The starting design is a nanobody modelled against limonene-1,2-epoxide hydrolase from Acetobacteraceae.

Target sequence: MSDAGETVRQFVASFEQRDADLLGTSFDDAIVFSNHGAPEVRGKENVVQVWKRVFETFAQVRFETIHQAVNGAIVLAEQIHHLALPGRESAPIPNMATYEVRNGRIVLWHDYSDGQSARAALNATKPLAASQS

Starting nanobody: QVQLVESGGGLVQPGGSLRLSCVASGFNFLFLATNWFRQAPGKEREFVAGVSLSADRKYYADSVKGRFTVSRDDAKNTVYLQMNSLKPEDTGVYYCKRGYLFSPDDLWGQGTQVTVSS

Predicted complex (target, then binder):
């Protein structure tokens, strides 16, 4: 049976496809997205645009769920966000996320991550093997 | 509220130097590429220099290569533009433009005036 936890699980798994319009199919029209400390992004079109920029920036985006807890419409998830800059290996970036799901659509999504630690992890990555032909 | 503030502009004689700063205030964001642009009176805004999220990728307009250096201090959320051997044609308002991970648009600063004249 589909529920809030399954909705979030399917949404999180879809990031690896790097398709922001696909992500948009999971959003309520009035979704609110924020990374803690950053301004809120309101509305499906605006959140899709944010993720288009993310997918343009990174060659790989994969969200790994470590733990997930569900209370009614609220989902809490501990995740590792695996991000790779072009030509480089991916960096594991710890993330906590909260979601509220209504009618099978995400209405609220708040991420918690540390931008300074994320930058350090990305800068420490190794280049991918250059001899690949 | 996230804001970009440029500073370090001023009046300088030809051959002089200035260091511009682009400081981001607000919360601890993952800032993406940072680019400097300039606009002379009556002209279009033009690219000057930039640094990508990866600090080993820096870019310069041909007109400033060898004279200008972009650098970054991530602990202070600051990007610098060191301008050496300044010429009258470098005169203009200098703007920084920074993307950050969870914004649909880039941020622009308000600009800092650089005037190179004898």
């Amino acid at each position: 049976m589909s529920d809030a936890g399954e909705t979030v699980r399917q949404f999180v798994a879809s990031f690896e496809q790097r398709d922001a319009d696909l992500l948009g199919t999971s959003f309520d029209d009035a979704i609110v997205f924020s990374n803690h400390g950053a301004p809120e992004v309101r509305g499906k079109e605006n959140v899709v645009q944010v993720w288009k920029r993310v997918f343009e920036t990174f060659a790989q985006v994969r969200f790994e769920t470590i733990h997930q807890a569900v209370n009614g419409a609220i989902v809490l998830a501990e995740q590792i966000h695996h991000l790779a800059l072009p030509g480089r290996e991916s960096a594991p970036i710890p993330n906590m996320a909260t979601y509220e799901v209504r009618n099978g659509r995400i209405v609220l999504w708040h991420d918690y991550s540390d931008g300074q630690s994320a930058r350090a992890a990305l800068n420490a990555t190794k280049p991918l093997a250059a001899s690949q032909s | 509220q996230v804001q970009l503030v440029e500073s370090g502009g001023g009046l300088v004689q030809p051959g002089g130097s200035l260091r511009l700063s682009c400081v981001a205030s607000g919360f601890n964001f993952l800032f993406l590429a940072t680019n400097w642009f300039r606009q002379a009176p009556g002209k279009e805004r033009e690219f000057v220099a930039g640094v990508s999220l990866s600090a080993d990728r820096k870019y310069y307009a041909d007109s400033v290569k060898g004279r200008f250096t972009v650098s970054r201090d991530d602990a202070k959320n600051t990007v610098y533009l060191q301008m050496n051997s300044l010429k009258p044609e470098d005169t203009g308002v200098y703007y920084c433009k920074r993307g950050y991970l969870f914004s649909p648009d880039d941020l622009w600063g308000q600009g800092t005036q650089v005037t190179v004249s004898s």

All structures and binding effects here are model predictions, so experiments might tell a different story. Numbering runs sequentially along each chain, not by an antibody scheme.

In the binder's CDR3, L101 lies against target V54 and F58, F102 against target F33, N35 and W51, and P104 against target V50, while D106 forms a salt bridge with target R53. CDR1 rests on the target's G37–P39 loop and reaches its D114, Q116 and R119. From CDR2, L53 meets target L85. Each mutant is built on the incumbent, the best design so far.

## Mutant 1

Are L32H, L53M and L101D deleterious to predicted binding? Yes, severely. Binder L32 only grazes the target, but L53 and L101 cover hydrophobic side chains, and the mutant cannot be placed reliably. A carboxylate beside target V54 and F58 is a plausible cause, though it is not tested alone.

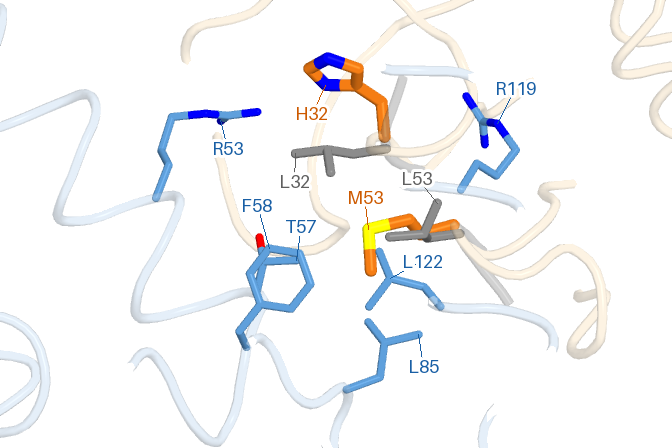
L53M and L32H overlaid on the earlier pose near target R53, T57, F58 and L85, with old side chains gray, new ones orange and target residues blue. These views use one predicted model apiece and draw its polar contacts as dashes; the discussion ignores those that don't recur across predictions.

## Mutant 2

Could you tell me whether N28T, F29S and R57S improve the computed affinity? No, it holds about steady, and the starting design stays. T28 trades hydrogen bonds to target D114 and Q116 for a backbone bond to G115. S29 merely brushes the loop that F29 covers, and binder position 57 has no lasting contact either way. Binder L53 gains a backbone hydrogen bond to target N123, perhaps offsetting the losses.

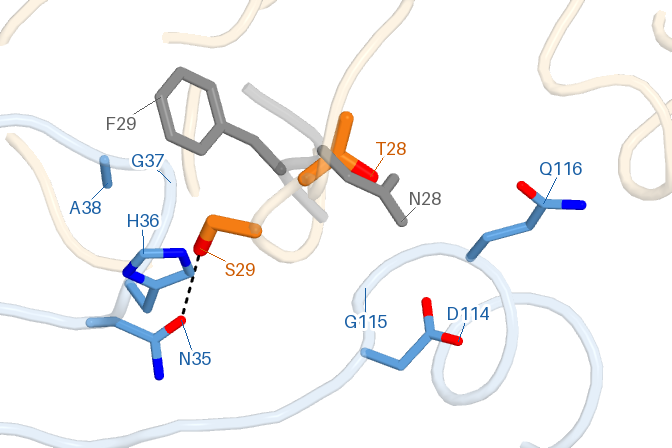
N28T and F29S beside target N35–A38 and D114–Q116.

## Mutant 3

Do L30M, L101D and P104D give the target a stronger predicted partner than the incumbent? No, a far weaker one. The original residues lean on target R119, V54, F58 and V50, whereas the mutant finds no convincing position. Two aspartates facing a nonpolar patch probably cost too much to strip of water.

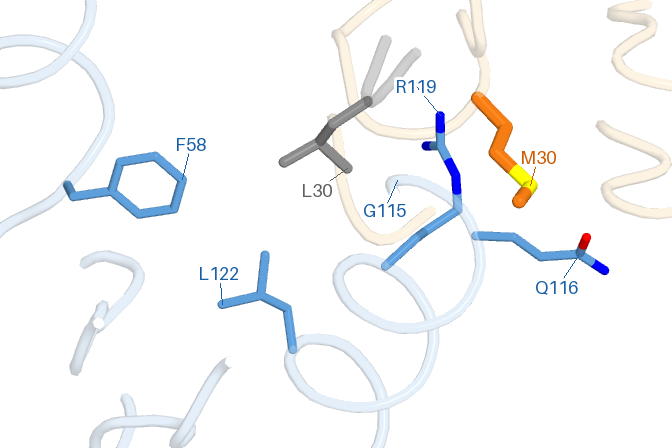
L30M superimposed on the earlier pose, near target G115, Q116 and R119.

## Mutant 4

Would L101F, F102Y and D106N help or hurt the modelled interaction? They hurt, and the pose becomes uncertain. F101 adds bulk where leucine meets target V54 and F58, Y102 adds a hydroxyl to the ring beside target W51, and N106 lacks the charge that pairs with target R53. Any of these could contribute.

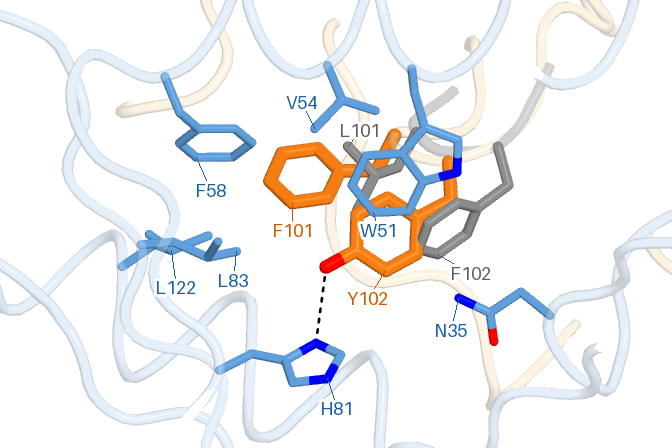
F102Y and L101F among target N35, W51, V54 and F58.

## Mutant 5

In predicted binding, is the F27M, F29T, L53Y mutant an improvement or a regression? A regression. It removes both aromatic rings from the target's G37–P39 loop and enlarges the side chain at target L85. With no dependable pose, the contacts cannot say which matters.

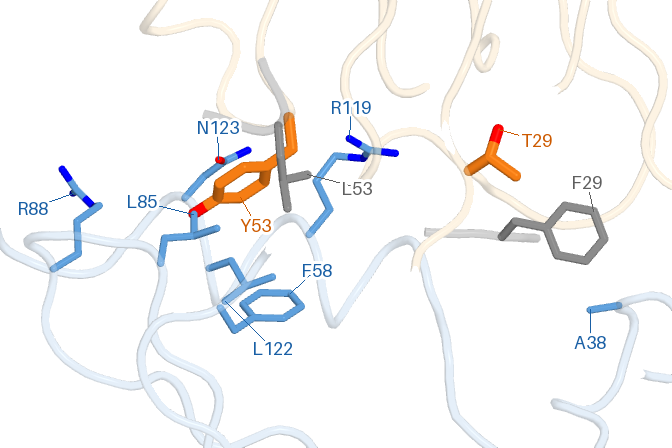
L53Y and F29T laid over the earlier pose, with target A38, F58, L85 and R88.

## Mutant 6

Are F29V, P104L and D105V deleterious to modelled binding? No, they are advantageous, and this mutant becomes the incumbent. V29 keeps only target A38 from the phenylalanine's contacts. L104 retains target V50 and adds N46, while V105, like the aspartate before it, just skims target R53. Leucine's longer reach along the helix is an attractive explanation, but the credit belongs to the set.

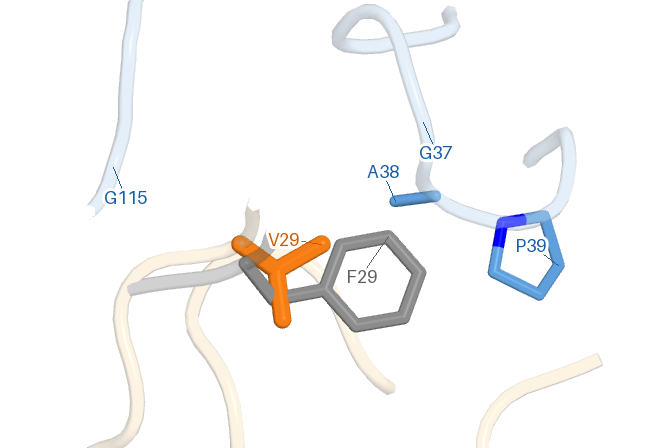
F29V next to target G37, A38, P39 and G115.

## Mutant 7

Do L30T, A55H and F102T improve the expected affinity? No, it drops sharply, and no clear pose emerges. In the incumbent, F102 nestles among target F33, N35, V50, W51 and V54, a pocket that threonine is probably too small to fill. Shortening L30 may also cost its contact with target R119, while A55 hardly reaches target N123 to begin with.

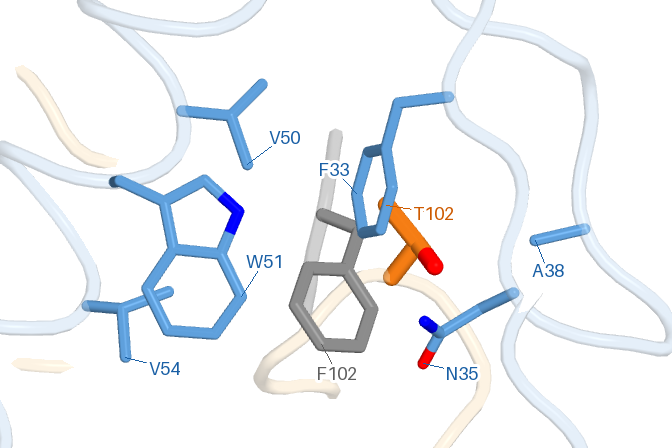
F102T amid target F33, N35, V50, W51 and V54.

## Mutant 8

Could you check whether L30Q, F102M and L104H make a stronger partner in the model? They make a much weaker one, with no settled placement. Methionine is hydrophobic but lacks the flat ring that F102 sets beside target W51. Q30 and H104 bring polar groups where leucines rest on target R119 and V50, so packing may suffer at all three sites.

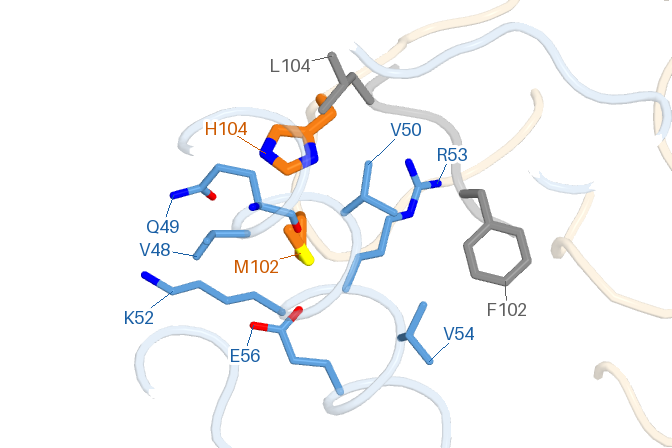
F102M and L104H mapped onto the earlier pose, along target V48–V54.

## Mutant 9

Would L30I, L32F and F102R help or hurt predicted binding? They hurt greatly, leaving the pose unresolved. I30 changes the branching next to target R119, and F32 enlarges a marginal contact near target R53 and T57. The likelier problem is R102, which offers a charge to a largely nonpolar pocket close to the target's positive R53.

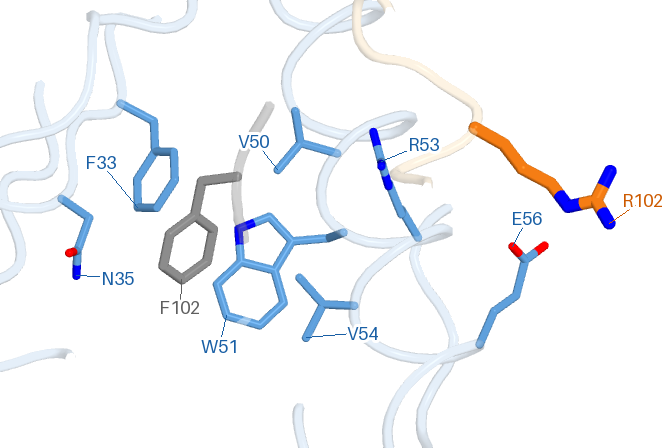
F102R overlaid on the earlier pose, with target F33, W51, R53 and V54.

## Mutant 10

Is the F27L, F102R, S103E mutant a computed improvement or a regression? A large regression, with no trustworthy pose. The incumbent's F27 covers target G37–P39, and its S103 hydrogen-bonds to target R53. Glutamate might in principle pair with that arginine, but it does not rescue a design that again loses the F102 ring.

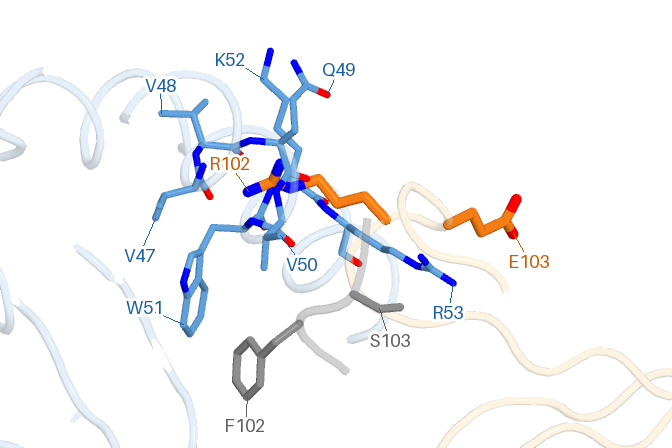
F102R and S103E placed on the earlier pose, beside target V47–R53.

## Mutant 11

Are N28S, L32V and D56N predicted to be deleterious? Yes, strongly, and the binder's position becomes doubtful. In the incumbent, N28 hydrogen-bonds to target D114, G115 and Q116, D56 forms a salt bridge with target R88, and L32 makes only glancing contact. Shortening one polar side chain and neutralizing the other may loosen the support around CDR3.

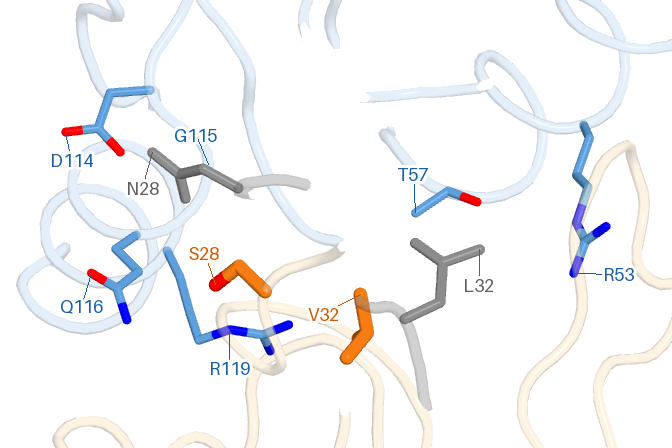
N28S and L32V on the earlier pose, near target R53, T57 and D114–Q116.

## Mutant 12

Could you tell me whether F27Y, L32Y and L104S raise the modelled affinity? No, it falls steeply. Serine probably cannot span target N46 and V50 as L104 does, and the tyrosines add bulk and polarity near the target's G37–P39 loop and R53. Without a reliable structure, these remain guesses.

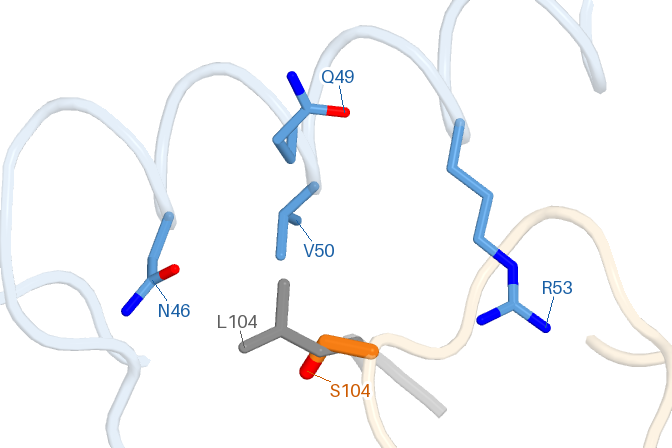
L104S superimposed on the earlier pose, facing target N46, Q49, V50 and R53.

## Mutant 13

Do F27R, L53D and D56N give the target a stronger computed partner? No, a weaker one, which sits differently. Neither R27 nor N56 holds a steady contact, so the packing on target G37–P39 and the salt bridge to target R88 are gone. Binder L53 lies against target F58, L85 and R119, whereas D53 only grazes target G37. Charges seem poor replacements for these hydrophobic contacts.

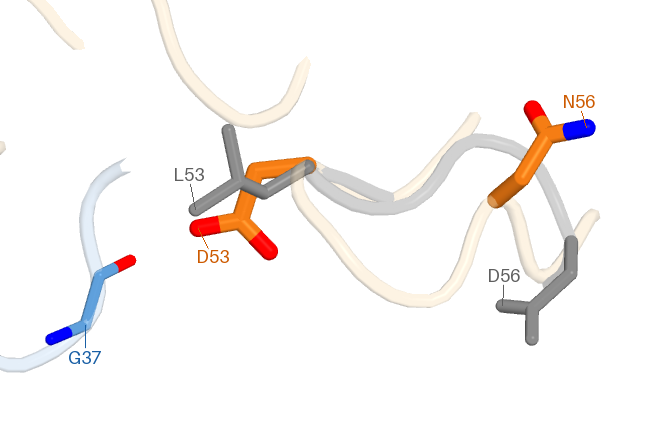
L53D and D56N with target G37, the old binder laid onto the new pose.

## Mutant 14

Would L32S, L104S and V105P help or hurt the predicted interaction? They hurt badly, and no firm pose remains. Binder L32 and V105 scarcely touch the target, so suspicion falls again on losing the L104 contact with target N46 and V50. Proline could also distort CDR3.

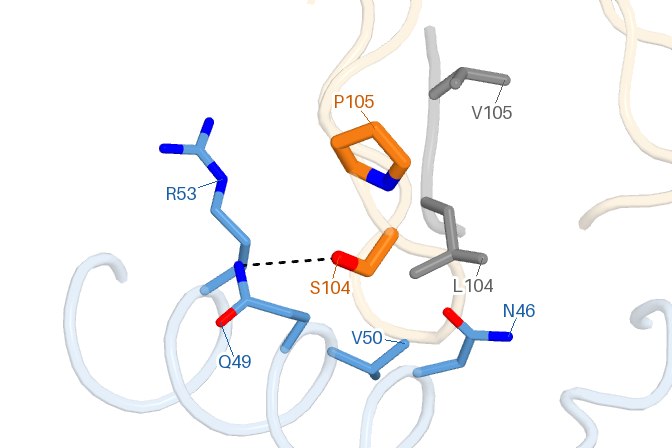
L104S and V105P near target N46, Q49, V50 and R53.

## Mutant 15

In modelled binding, is the N28T, V29S, G99D mutant an improvement or a regression? A large improvement, and it becomes the incumbent. Where V29 simply rests on target A38, S29 hydrogen-bonds to target N35, pairs backbone to backbone with G37, and packs against G37 and A38. T28 gives up the asparagine's hydrogen bonds, and D99 has no stable contact where glycine brushes target R53.

Elsewhere, binder F27 shifts from target A38 to H36, L30 gains target A118, and Y100 gains target A38. Binder F102 loses target V50, and D106 loses its salt bridge. A closer fit to the target loop may explain the gain, but T28 and S29 also occur in the neutral mutant 2, so any benefit seems to depend on the residues that accompany them.

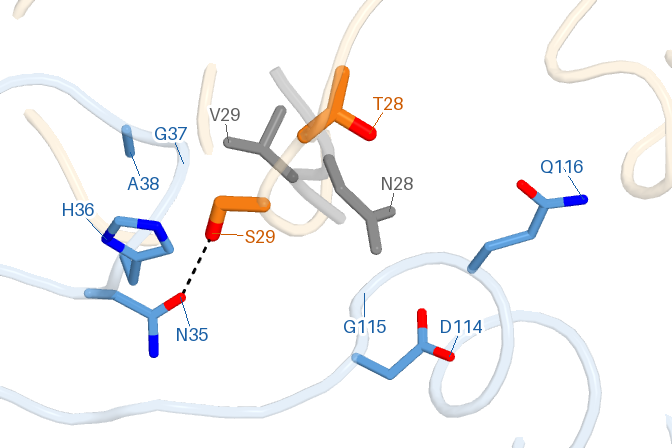
V29S and N28T beside target N35–A38 and D114–Q116.

## Mutant 16

Are S29Y, S54D and F102Y deleterious to computed binding? Yes, and the incumbent stays. Y29 touches target G37 and makes a backbone hydrogen bond to target R119, but forfeits the serine's bonds to the loop. Binder A75 also loses its bond to target Q116. Y102 keeps the phenylalanine's contacts, and D54, replacing a barely engaged serine, gains packing on target L85 and a salt bridge with R88. The lost hydrogen bonds may outweigh those additions.

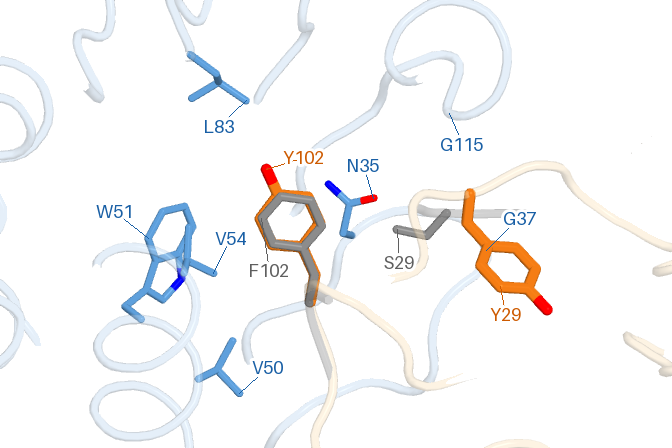
F102Y and S29Y among target N35, G37, W51 and V54.

## What the target wants

The best design is mutant 15, which carries N28T, F29S, G99D, P104L and D105V relative to the start. It is predicted to bind far better, although confidence in its interface is only moderate.

Final sequence: QVQLVESGGGLVQPGGSLRLSCVASGFTSLFLATNWFRQAPGKEREFVAGVSLSADRKYYADSVKGRFTVSRDDAKNTVYLQMNSLKPEDTGVYYCKRDYLFSLVDLWGQGTQVTVSS

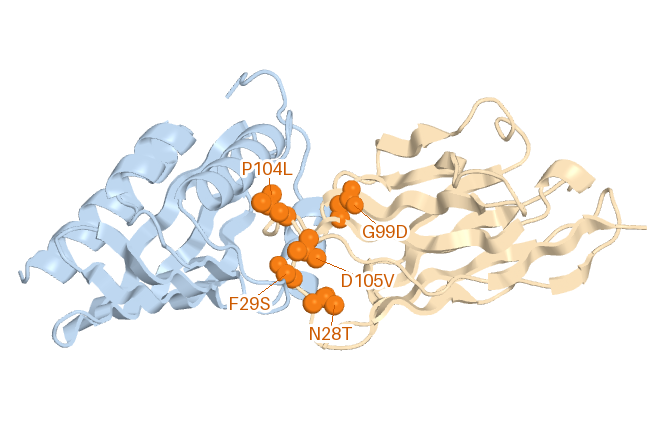
The final complex, with the target pale blue, the binder pale orange and side chains that differ from the start as orange spheres.

The predictions favor a hydrophobic CDR3, with L101 on target V54 and F58, F102 among target F33, N35, W51 and V54, and L104 along target N46, Q49 and V50. In CDR1 they favor F27 on target H36 and G37, L30 against target A118 and R119, and, in this background, a small hydrogen-bonding serine at position 29. Binder L53 adds nonpolar cover for target F58 and L85.

They disfavor charges at binder positions 27, 53, 101 and 102, polar residues at 104, and tyrosine in place of S29. Every mutant that replaces F102 fares worse, even with tyrosine, as does every one that alters L30, L32 or D56. Because the substitutions always come in groups, these preferences are inferences from the overall pattern.